# Designing a nanobody against an actinomycete N-acetyltransferase

The target is an N-acetyltransferase from Actinomycetes.

Target sequence: MSPSTFSTARLDAEPLTPDHATEAFDVLNSIELHRYIGGEPLTHEALTARYARLSAGSPADVSDVWANWLLRERVSGHLIGTVQATISVDQGSAAIAWVVGVEFQRRGFASEAARGLVEWLSTHGIARLEAYIHPENLGSNGVAQALGLERTGLFEDGEEIWRSPGFTAAA

Starting nanobody, numbered sequentially along the chain: QVQLQESGGGLVQPGGSLRLSCAASGSSISGYILGWYRQAPGKQRELVAAISSSGGTNYADSVKGRFTISRDNAKNTVYLQMNSLKPEDTAVYYCTAIRPRRQRFYWGQGTQVTVSS

Predicted structure:
Amino acid sequence: MSPSTFSTARLDAEPLTPDHATEAFDVLNSIELHRYIGGEPLTHEALTARYARLSAGSPADVSDVWANWLLRERVSGHLIGTVQATISVDQGSAAIAWVVGVEFQRRGFASEAARGLVEWLSTHGIARLEAYIHPENLGSNGVAQALGLERTGLFEDGEEIWRSPGFTAAA
Amino acid sequence: QVQLQESGGGLVQPGGSLRLSCAASGSSISGYILGWYRQAPGKQRELVAAISSSGGTNYADSVKGRFTISRDNAKNTVYLQMNSLKPEDTAVYYCTAIRPRRQRFYWGQGTQVTVSS
Repeated sequence: MSPSTFSTARLDAEPLTPDHATEAFDVLNSIELHRYIGGEPLTHEALTARYARLSAGSPADVSDVWANWLLRERVSGHLIGTVQATISVDQGSAAIAWVVGVEFQRRGFASEAARGLVEWLSTHGIARLEAYIHPENLGSNGVAQALGLERTGLFEDGEEIWRSPGFTAAA
Repeated sequence: QVQLQESGGGLVQPGGSLRLSCAASGSSISGYILGWYRQAPGKQRELVAAISSSGGTNYADSVKGRFTISRDNAKNTVYLQMNSLKPEDTAVYYCTAIRPRRQRFYWGQGTQVTVSS
């Protein structure tokens, strides 16, 4: 299973390639954007290396599928962010994430992109969803809530785990 | 954020043994996939051994039967026991930790292992 292009009302989600790094650099080069994901904005060289790493797929001994997309606004042609899924095909589950560049926030793009990703996952048999979100990241918390995910009260590495209803009821 | 620090490298004769340790800090490793990679001069980094959060192990063919990876979650530490060392095992060895649900890959600084007579 590998990522494929999907579309929303305003966005085309393109599977991540190393060549995206140059274009994505301007969108993702914001210290505000790194506030909740940690670290400093990446250099162009570091971002290129990261995208090469991600486009190669999951590491050895990671059975999950690592899928990443760049989000392109159709009208302008600009990259505006990313969405990500870590997919357990055997369990029919995925951890999802989204990032929208600061200049493109508060226009509904994150919710639109996240919903498009959920629909893509559903067509691939993946219905059990989770997201890992810093409690103070109010924007992303709002997106998770709009997707129908629920807080679990469980934390991993400073992030709260949100899950779709019935996530743990497999058996 | 997990931070990783290797120790235990050094010079050893062929046929000898070394035990590498990697101490993790900043987060518990219990949910992480832990591993060891190595890089010889002029070569790409390669996976040597990995151990899942449930304890399942995987080894490169070149080290099977000679190397053993283990983890101690209570001490926040991963180990690589290296026996029957050969000159071709000479490399910088890197500890790794993977948070697979966030697609994060953390590296240590590396420790030199040199196998020569």

Every structure and binding outcome here is a computed prediction, with no experimental measurement behind it.

## Design 1: I98P + R101Q

What happens when the binder's CDR3 loop takes a proline at 98 and a glutamine at 101?

Result: The modelled interaction gets much weaker than in the starting nanobody, which is kept. I98 had rested against target W66, while R101 formed salt bridges with target D64 and E130 and touched T86 and Y132. The variant cannot be placed reliably on the target, so its contacts cannot tell us which substitution is responsible.

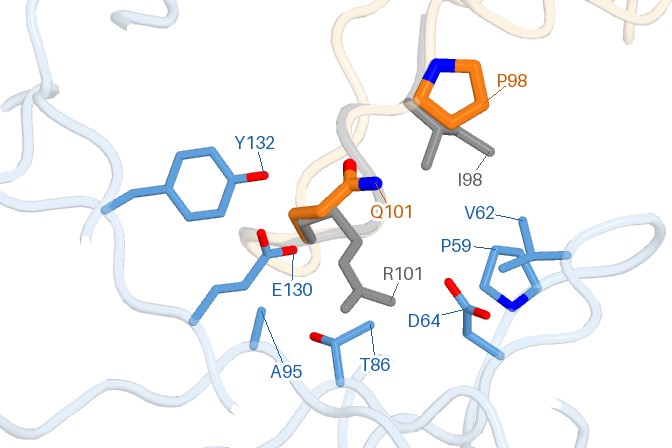
R101Q and I98P near target D64, T86, E130 and Y132, with old side chains gray, new ones orange and target residues blue. Throughout, dashed lines are the polar contacts of just the one model drawn; only those that persist from model to model count as bonds in the text.

## Design 2: G31R

Does an arginine in place of a CDR1 glycine make a difference?

Result: Predicted binding is essentially unchanged, and the starting sequence stays. G31 had no lasting contact, whereas R31 pairs with the negative charge of target E156. Binder R101 meanwhile loses its salt bridge to target D64, which may offset the gain.

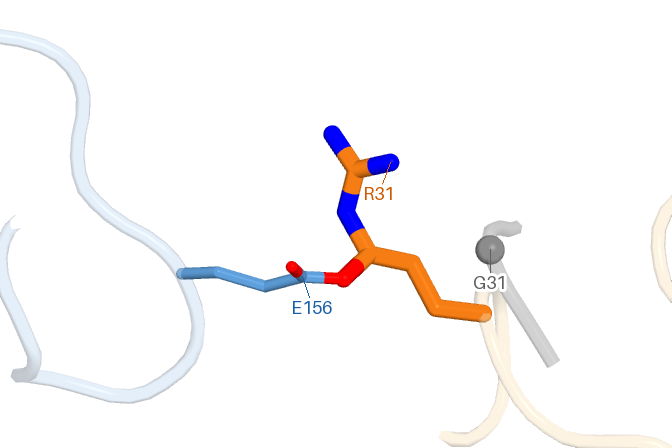
G31R beside target E156.

## Design 3: G31R + I33T + G56R + F105E

How does that arginine fare alongside substitutions in all three binding loops?

Result: The modelled interaction gets stronger, making this the best design so far, and all four substitutions carry forward. F105 only lay against target R53, while E105 adds a salt bridge to it. R31 again pairs with target E156, T33 keeps the contact with target V62, and R56 in CDR2 has no steady partner. The charge match at 105 is a plausible contributor, but it is not tested alone.

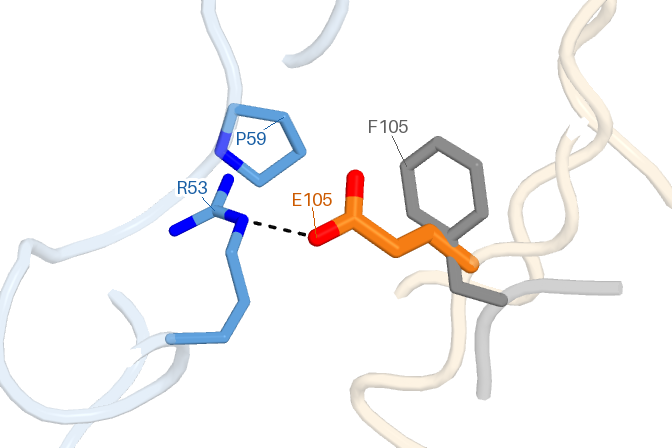
F105E with target R53 and P59.

## Design 4: I98R + Q103S

What follows from a charged side chain at 98 and a shorter polar one at 103, both in CDR3?

Result: The modelled interaction weakens sharply, and design 3 stays. I98 had nestled among target P59, D61, V62 and W66, but R98 keeps only W66. Q103 had hydrogen-bonded to target N68, T86 and the A85 backbone. S103 gives these up, though it bonds to target Q84, and the binder shifts. Lost hydrophobic fit and lost polar reach could both matter.

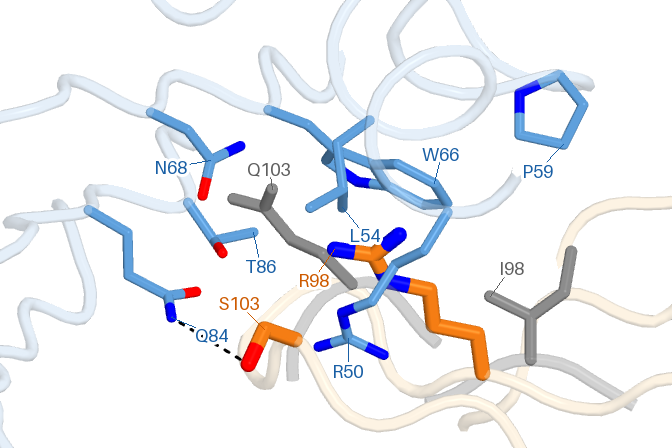
Q103S and I98R with target P59, W66, N68, Q84 and T86.

## Design 5: R104Q

Binder R104 in CDR3 sits near target R50, another positive charge. What does a neutral glutamine do there?

Result: The modelled interaction holds about level, so the substitution is not adopted. Q104 removes the like-charge pairing but only grazes target I37. Elsewhere, binder Y32 gains a hydrogen bond to target D157 while R101 loses salt bridges to target E156 and E159, perhaps an even trade.

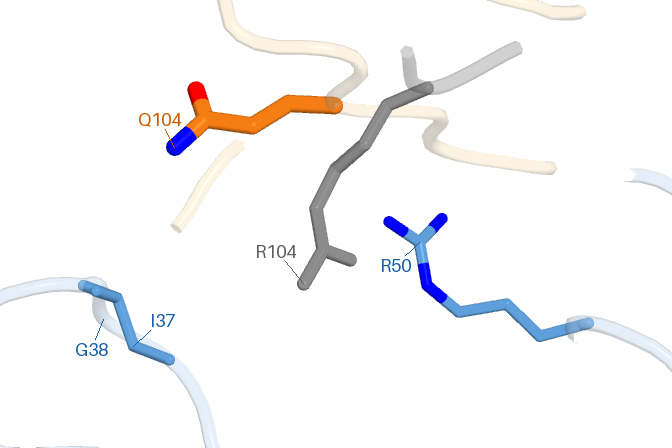
R104Q near target I37, G38 and R50.

## Design 6: R101I

What if a branched hydrophobic side chain replaces the arginine at 101?

Result: A stronger modelled interaction makes this the best design so far, and I101 carries forward. R101 had salt bridges to target E156 and E159 and lay against Y132. I101 gives up the charge pairs and fits against target A95 and Y132. The binder also shifts, bringing its T33, L47 and A50 onto target P59. The A95/Y132 patch seems to suit a compact nonpolar group, though the new pose may supply part of the gain.

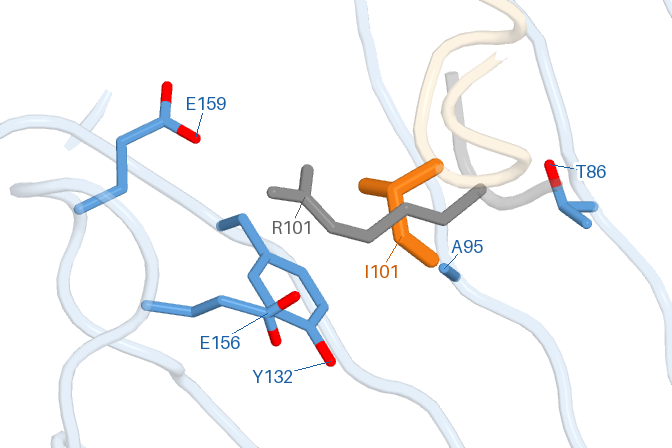
R101I with target A95, Y132, E156 and E159.

## Design 7: R31E + R56D + Q103E + R104I

How does the interface respond to three new acidic residues and an isoleucine?

Result: Predicted binding is far weaker, and design 6 stands. E31 loses the salt bridge to target E156. R56 had come to pair with target D61, and D56 puts a like charge there, despite a hydrogen bond to target S63. E103 gains a salt bridge to target R50 but abandons N68, A85 and T86. I104 loses hold of target I37 and G38. Acid facing acid is one likely cost among several.

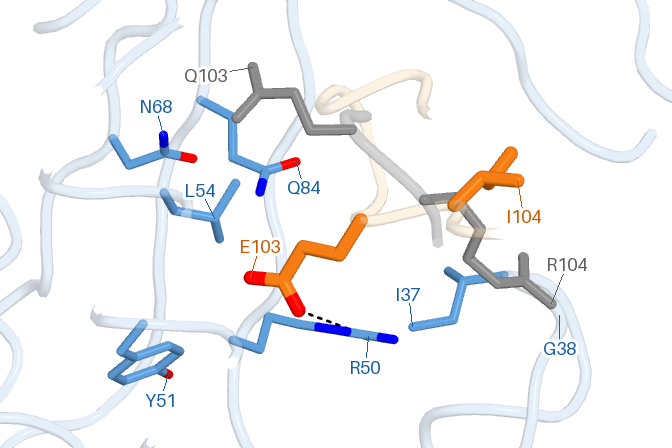
Q103E and R104I with target I37, G38, R50, L54 and N68.

## Design 8: Y32E

Binder Y32 in CDR1 only brushes target D157. Does exchanging it for glutamate matter?

Result: The modelled interaction gets weaker, so Y32 stays. E32 finds no steady partner. So small a contact loss explains little, but a negative charge near the target's acidic E156 and D157 may be unfavorable.

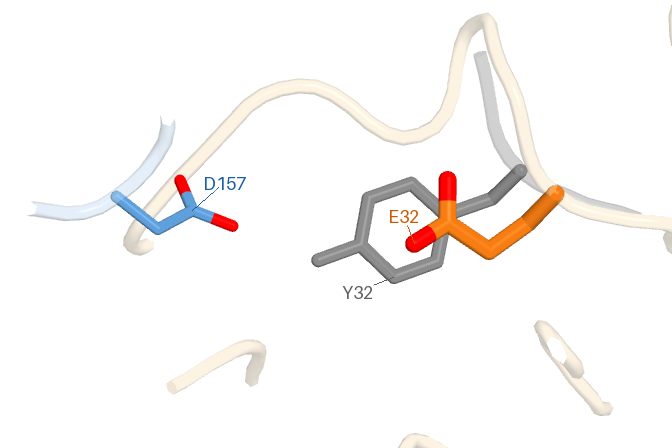
Y32E near target D157.

## Design 9: A50P + R56M + R102V + R104K

What comes of changing two residues each in CDR2 and CDR3?

Result: There is little change in the modelled interaction, and none of the four is kept. P50 touches target P59 and A60 as alanine did, while M56 loses the salt bridge to target D61. V102 trades arginine's contacts with target Q84, A97 and E159 for nonpolar contact with Y132. K104 takes over the pairing with target E159, which may compensate. Neither R56 nor R102 appears indispensable in this combination.

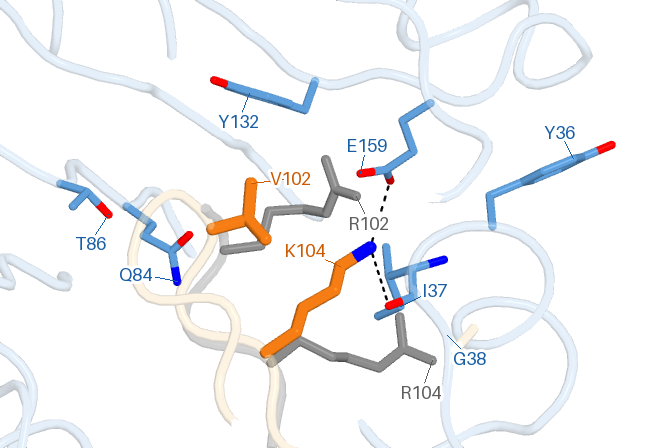
R102V and R104K with target I37, Q84, Y132 and E159.

## Design 10: R56N + N58G

What is the effect of two smaller residues in CDR2?

Result: Here the modelled interaction becomes much weaker, leaving design 6 in place. N56 loses the salt bridge to target D61, and G58 has no side chain to hydrogen-bond to the target P59 backbone. Binder A50 also leaves target A60. Since design 9 tolerated losing R56, the broader loosening from this target loop may be what counts.

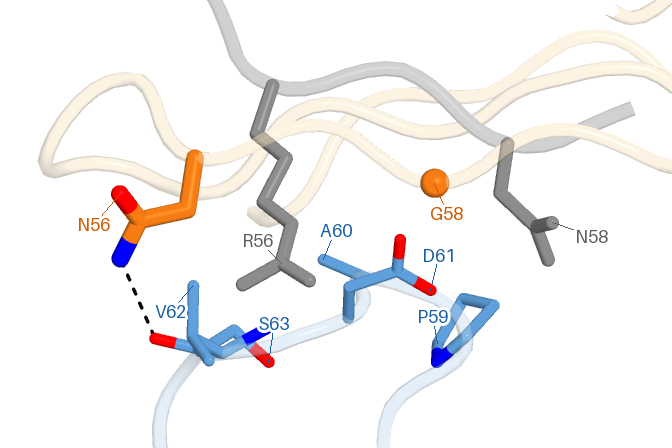
R56N and N58G along target P59, A60, D61 and S63.

## Design 11: R104Y

How does an aromatic ring behave at binder position 104?

Result: Predicted binding stays about where it was, and tyrosine is not adopted. R104 had hydrogen-bonded to the target I37 backbone and touched G38, whereas Y104 only skims target I37 and E159. Binder R56 picks up target S63 and D90. The arginine's contacts at 104 appear replaceable.

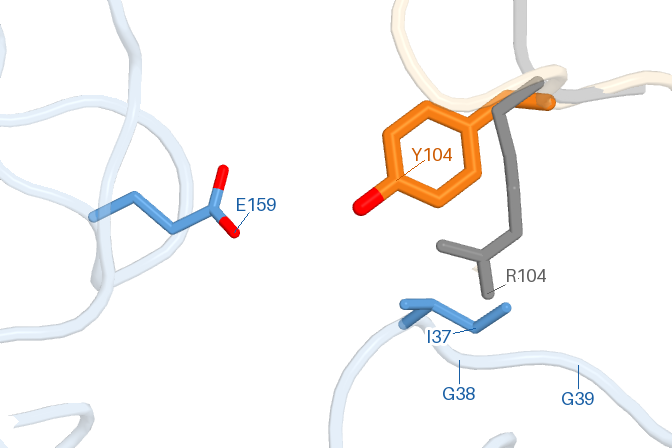
R104Y near target I37, G38 and E159.

## Design 12: I98L + I101F

What happens when both CDR3 isoleucines become other hydrophobic residues?

Result: The modelled interaction weakens greatly, and both isoleucines stay. L98 keeps target P59 and W66 and adds V62, while F101 keeps target A95 and Y132 and adds T86. Yet binder T33, A50 and N58 all lose their contacts with target P59. The altered shapes may pull the binder off that loop, although either substitution could be the cause.

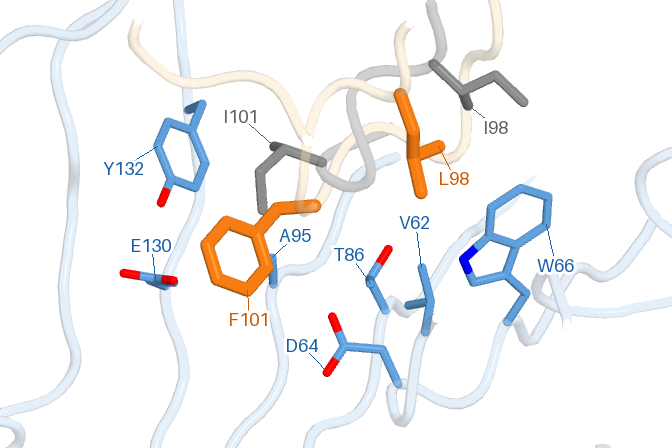
I101F and I98L with target V62, W66, T86, A95 and Y132.

## Design 13: R56Y + R104Y

And if tyrosine goes into both binder positions 56 and 104?

Result: The pair gives a weaker modelled interaction and is set aside. Y56 still lies against target D61 but cannot form a salt bridge. Y104 touches target I37 and hydrogen-bonds to E159. Because R104Y alone changed little, the evidence points to R56Y or to the combination.

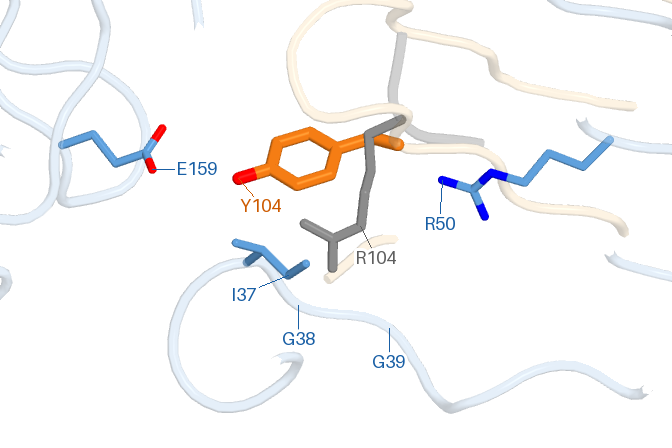
R104Y with target I37, G38 and E159.

## Design 14: A50N + R104H

What do asparagine at binder position 50 and histidine at 104 bring?

Result: Binding is predicted to be much weaker, so design 6 remains. N50 keeps target P59 but loses A60. H104 touches target G38 without the hydrogen bond to I37. Position 104 has tolerated other changes, so a polar group against the nonpolar P59/A60 surface is the likelier problem, though it is not isolated.

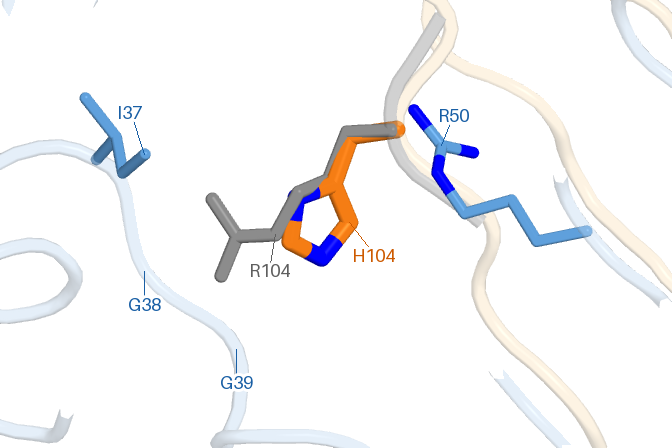
R104H near target I37 and G38.

## Design 15: R56H + P100T

How do histidine at 56 and threonine in place of the CDR3 proline fare?

Result: The modelled interaction gets weaker, and neither is kept. H56 replaces the salt bridge to target D61 with a hydrogen bond. P100 had a backbone hydrogen bond to target T86, while T100 bonds to target Q84 and T86 and touches L54 and W66. These added contacts do not explain the decline. Losing the charge pair or proline's rigidity might.

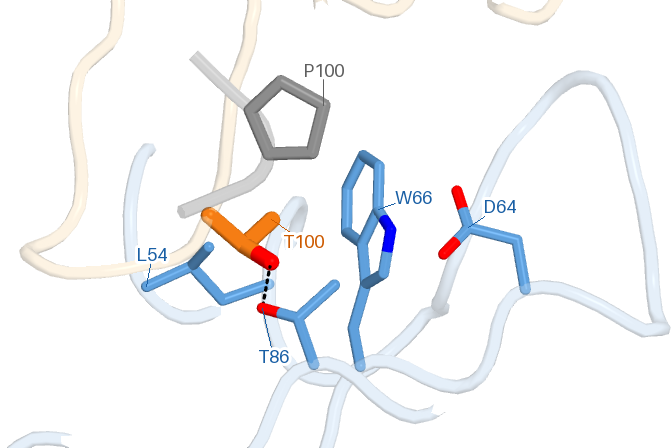
P100T with target L54, W66 and T86.

## Design 16: S54G + R104Q

What does glutamine at 104 do when paired with a glycine in CDR2?

Result: The modelled interaction strengthens, and both substitutions enter the best design so far. S54 had only grazed target D61, and G54 makes no steady contact. Q104 keeps the hydrogen bond to the target I37 backbone, and binder R102 now rests against that residue too. Such modest changes do not clearly explain the gain. R104Q alone changed little in an earlier background, so glycine's flexibility or the combination may be responsible.

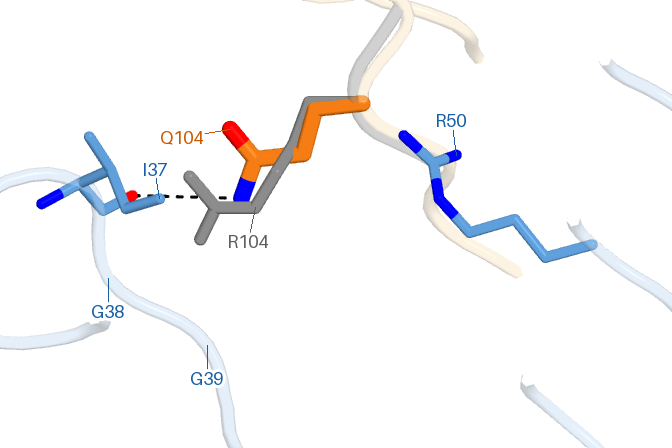
R104Q with target I37, G38 and R50.

## Design 17: R102N

Binder R102 reaches target I37, Q84, A97, Y132 and E159. What happens with a short, neutral asparagine?

Result: The modelled interaction is about as strong as before, and design 16 is retained. N102 keeps only the backbone hydrogen bond to target Q84, while binder Q103 gains contacts with that same residue. As design 9 also suggested, a side chain with many contacts need not be essential.

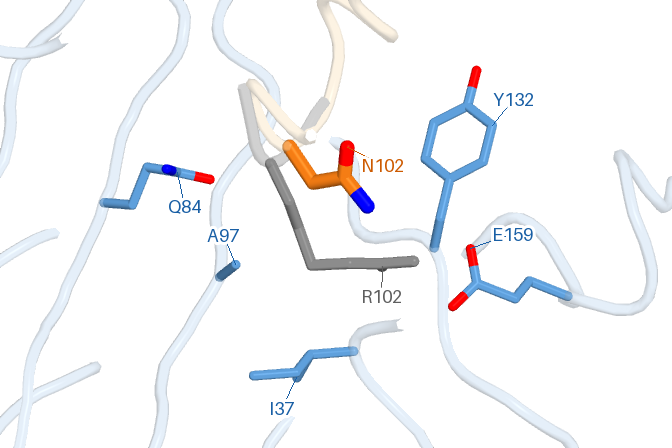
R102N with target I37, Q84, A97, Y132 and E159.

## Design 18: A50R

Binder position 50 lies near acidic target D61. What does an arginine do there?

Result: The modelled interaction is much weaker, and alanine stays. The new arginine forms a salt bridge with target D61 and still touches P59, but loses A60. Binder T33, L47 and N58 all let go of target P59. The long side chain probably crowds a site where compact alanine and proline both fit.

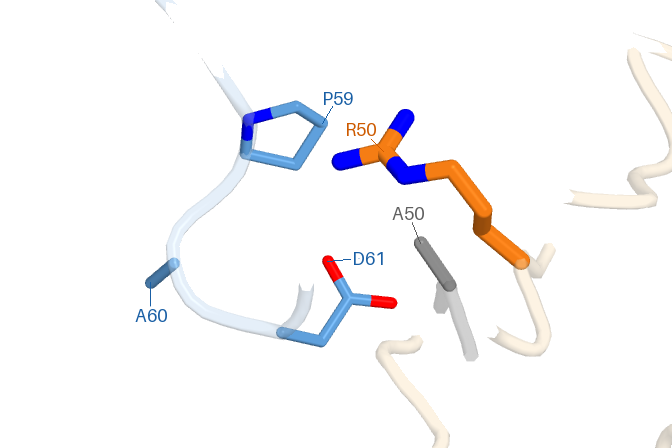
A50R with target P59, A60 and D61.

## The resulting nanobody

Design 16 is the best overall, with predicted binding far stronger than at the start and a confidently modelled interface. It carries G31R + I33T + S54G + G56R + R101I + R104Q + F105E.

Final sequence: QVQLQESGGGLVQPGGSLRLSCAASGSSISRYTLGWYRQAPGKQRELVAAISSGGRTNYADSVKGRFTISRDNAKNTVYLQMNSLKPEDTAVYYCTAIRPIRQQEYWGQGTQVTVSS

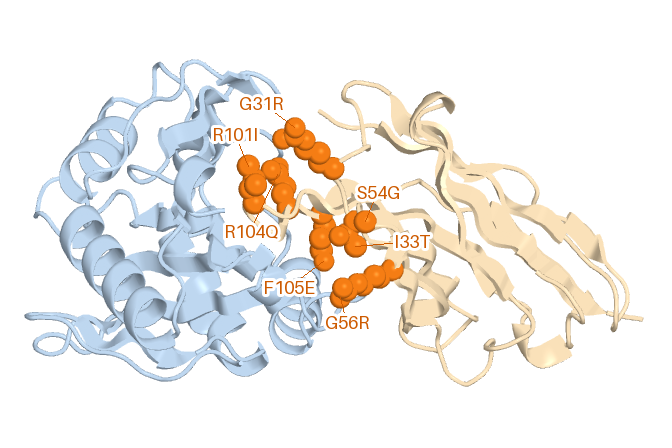
The whole final complex, with the target pale blue, the binder pale orange and side chains that differ from the start as orange spheres.

## What this target wants from a binder

The predictions favor compact nonpolar side chains at binder 101, against target A95 and Y132, and at binder 50, against target P59 and A60. Isoleucine and alanine have the clearest support there. Binder T33, L47 and N58 complete the hold on target P59.

They also favor keeping I98 against target P59 and W66, P100 beside target T86, and Q103 hydrogen-bonded to target N68, A85 and T86. These positions were only changed in combinations, so their individual importance is less certain.

The favored charges complement the target: binder R31 and R99 at the acidic E156/D157/E159 stretch, R56 at target D61, and E105 at target R50 and R53. Binder 102 and 104 are more forgiving, with glutamine at 104 and glycine at 54 favored as a pair.

The predictions argue against acidic residues facing the target's acidic patches, including at binder 32, and against a bulky side chain at binder 50. An extra salt bridge or hydrophobic contact is a poor trade when it loosens the fit around target P59.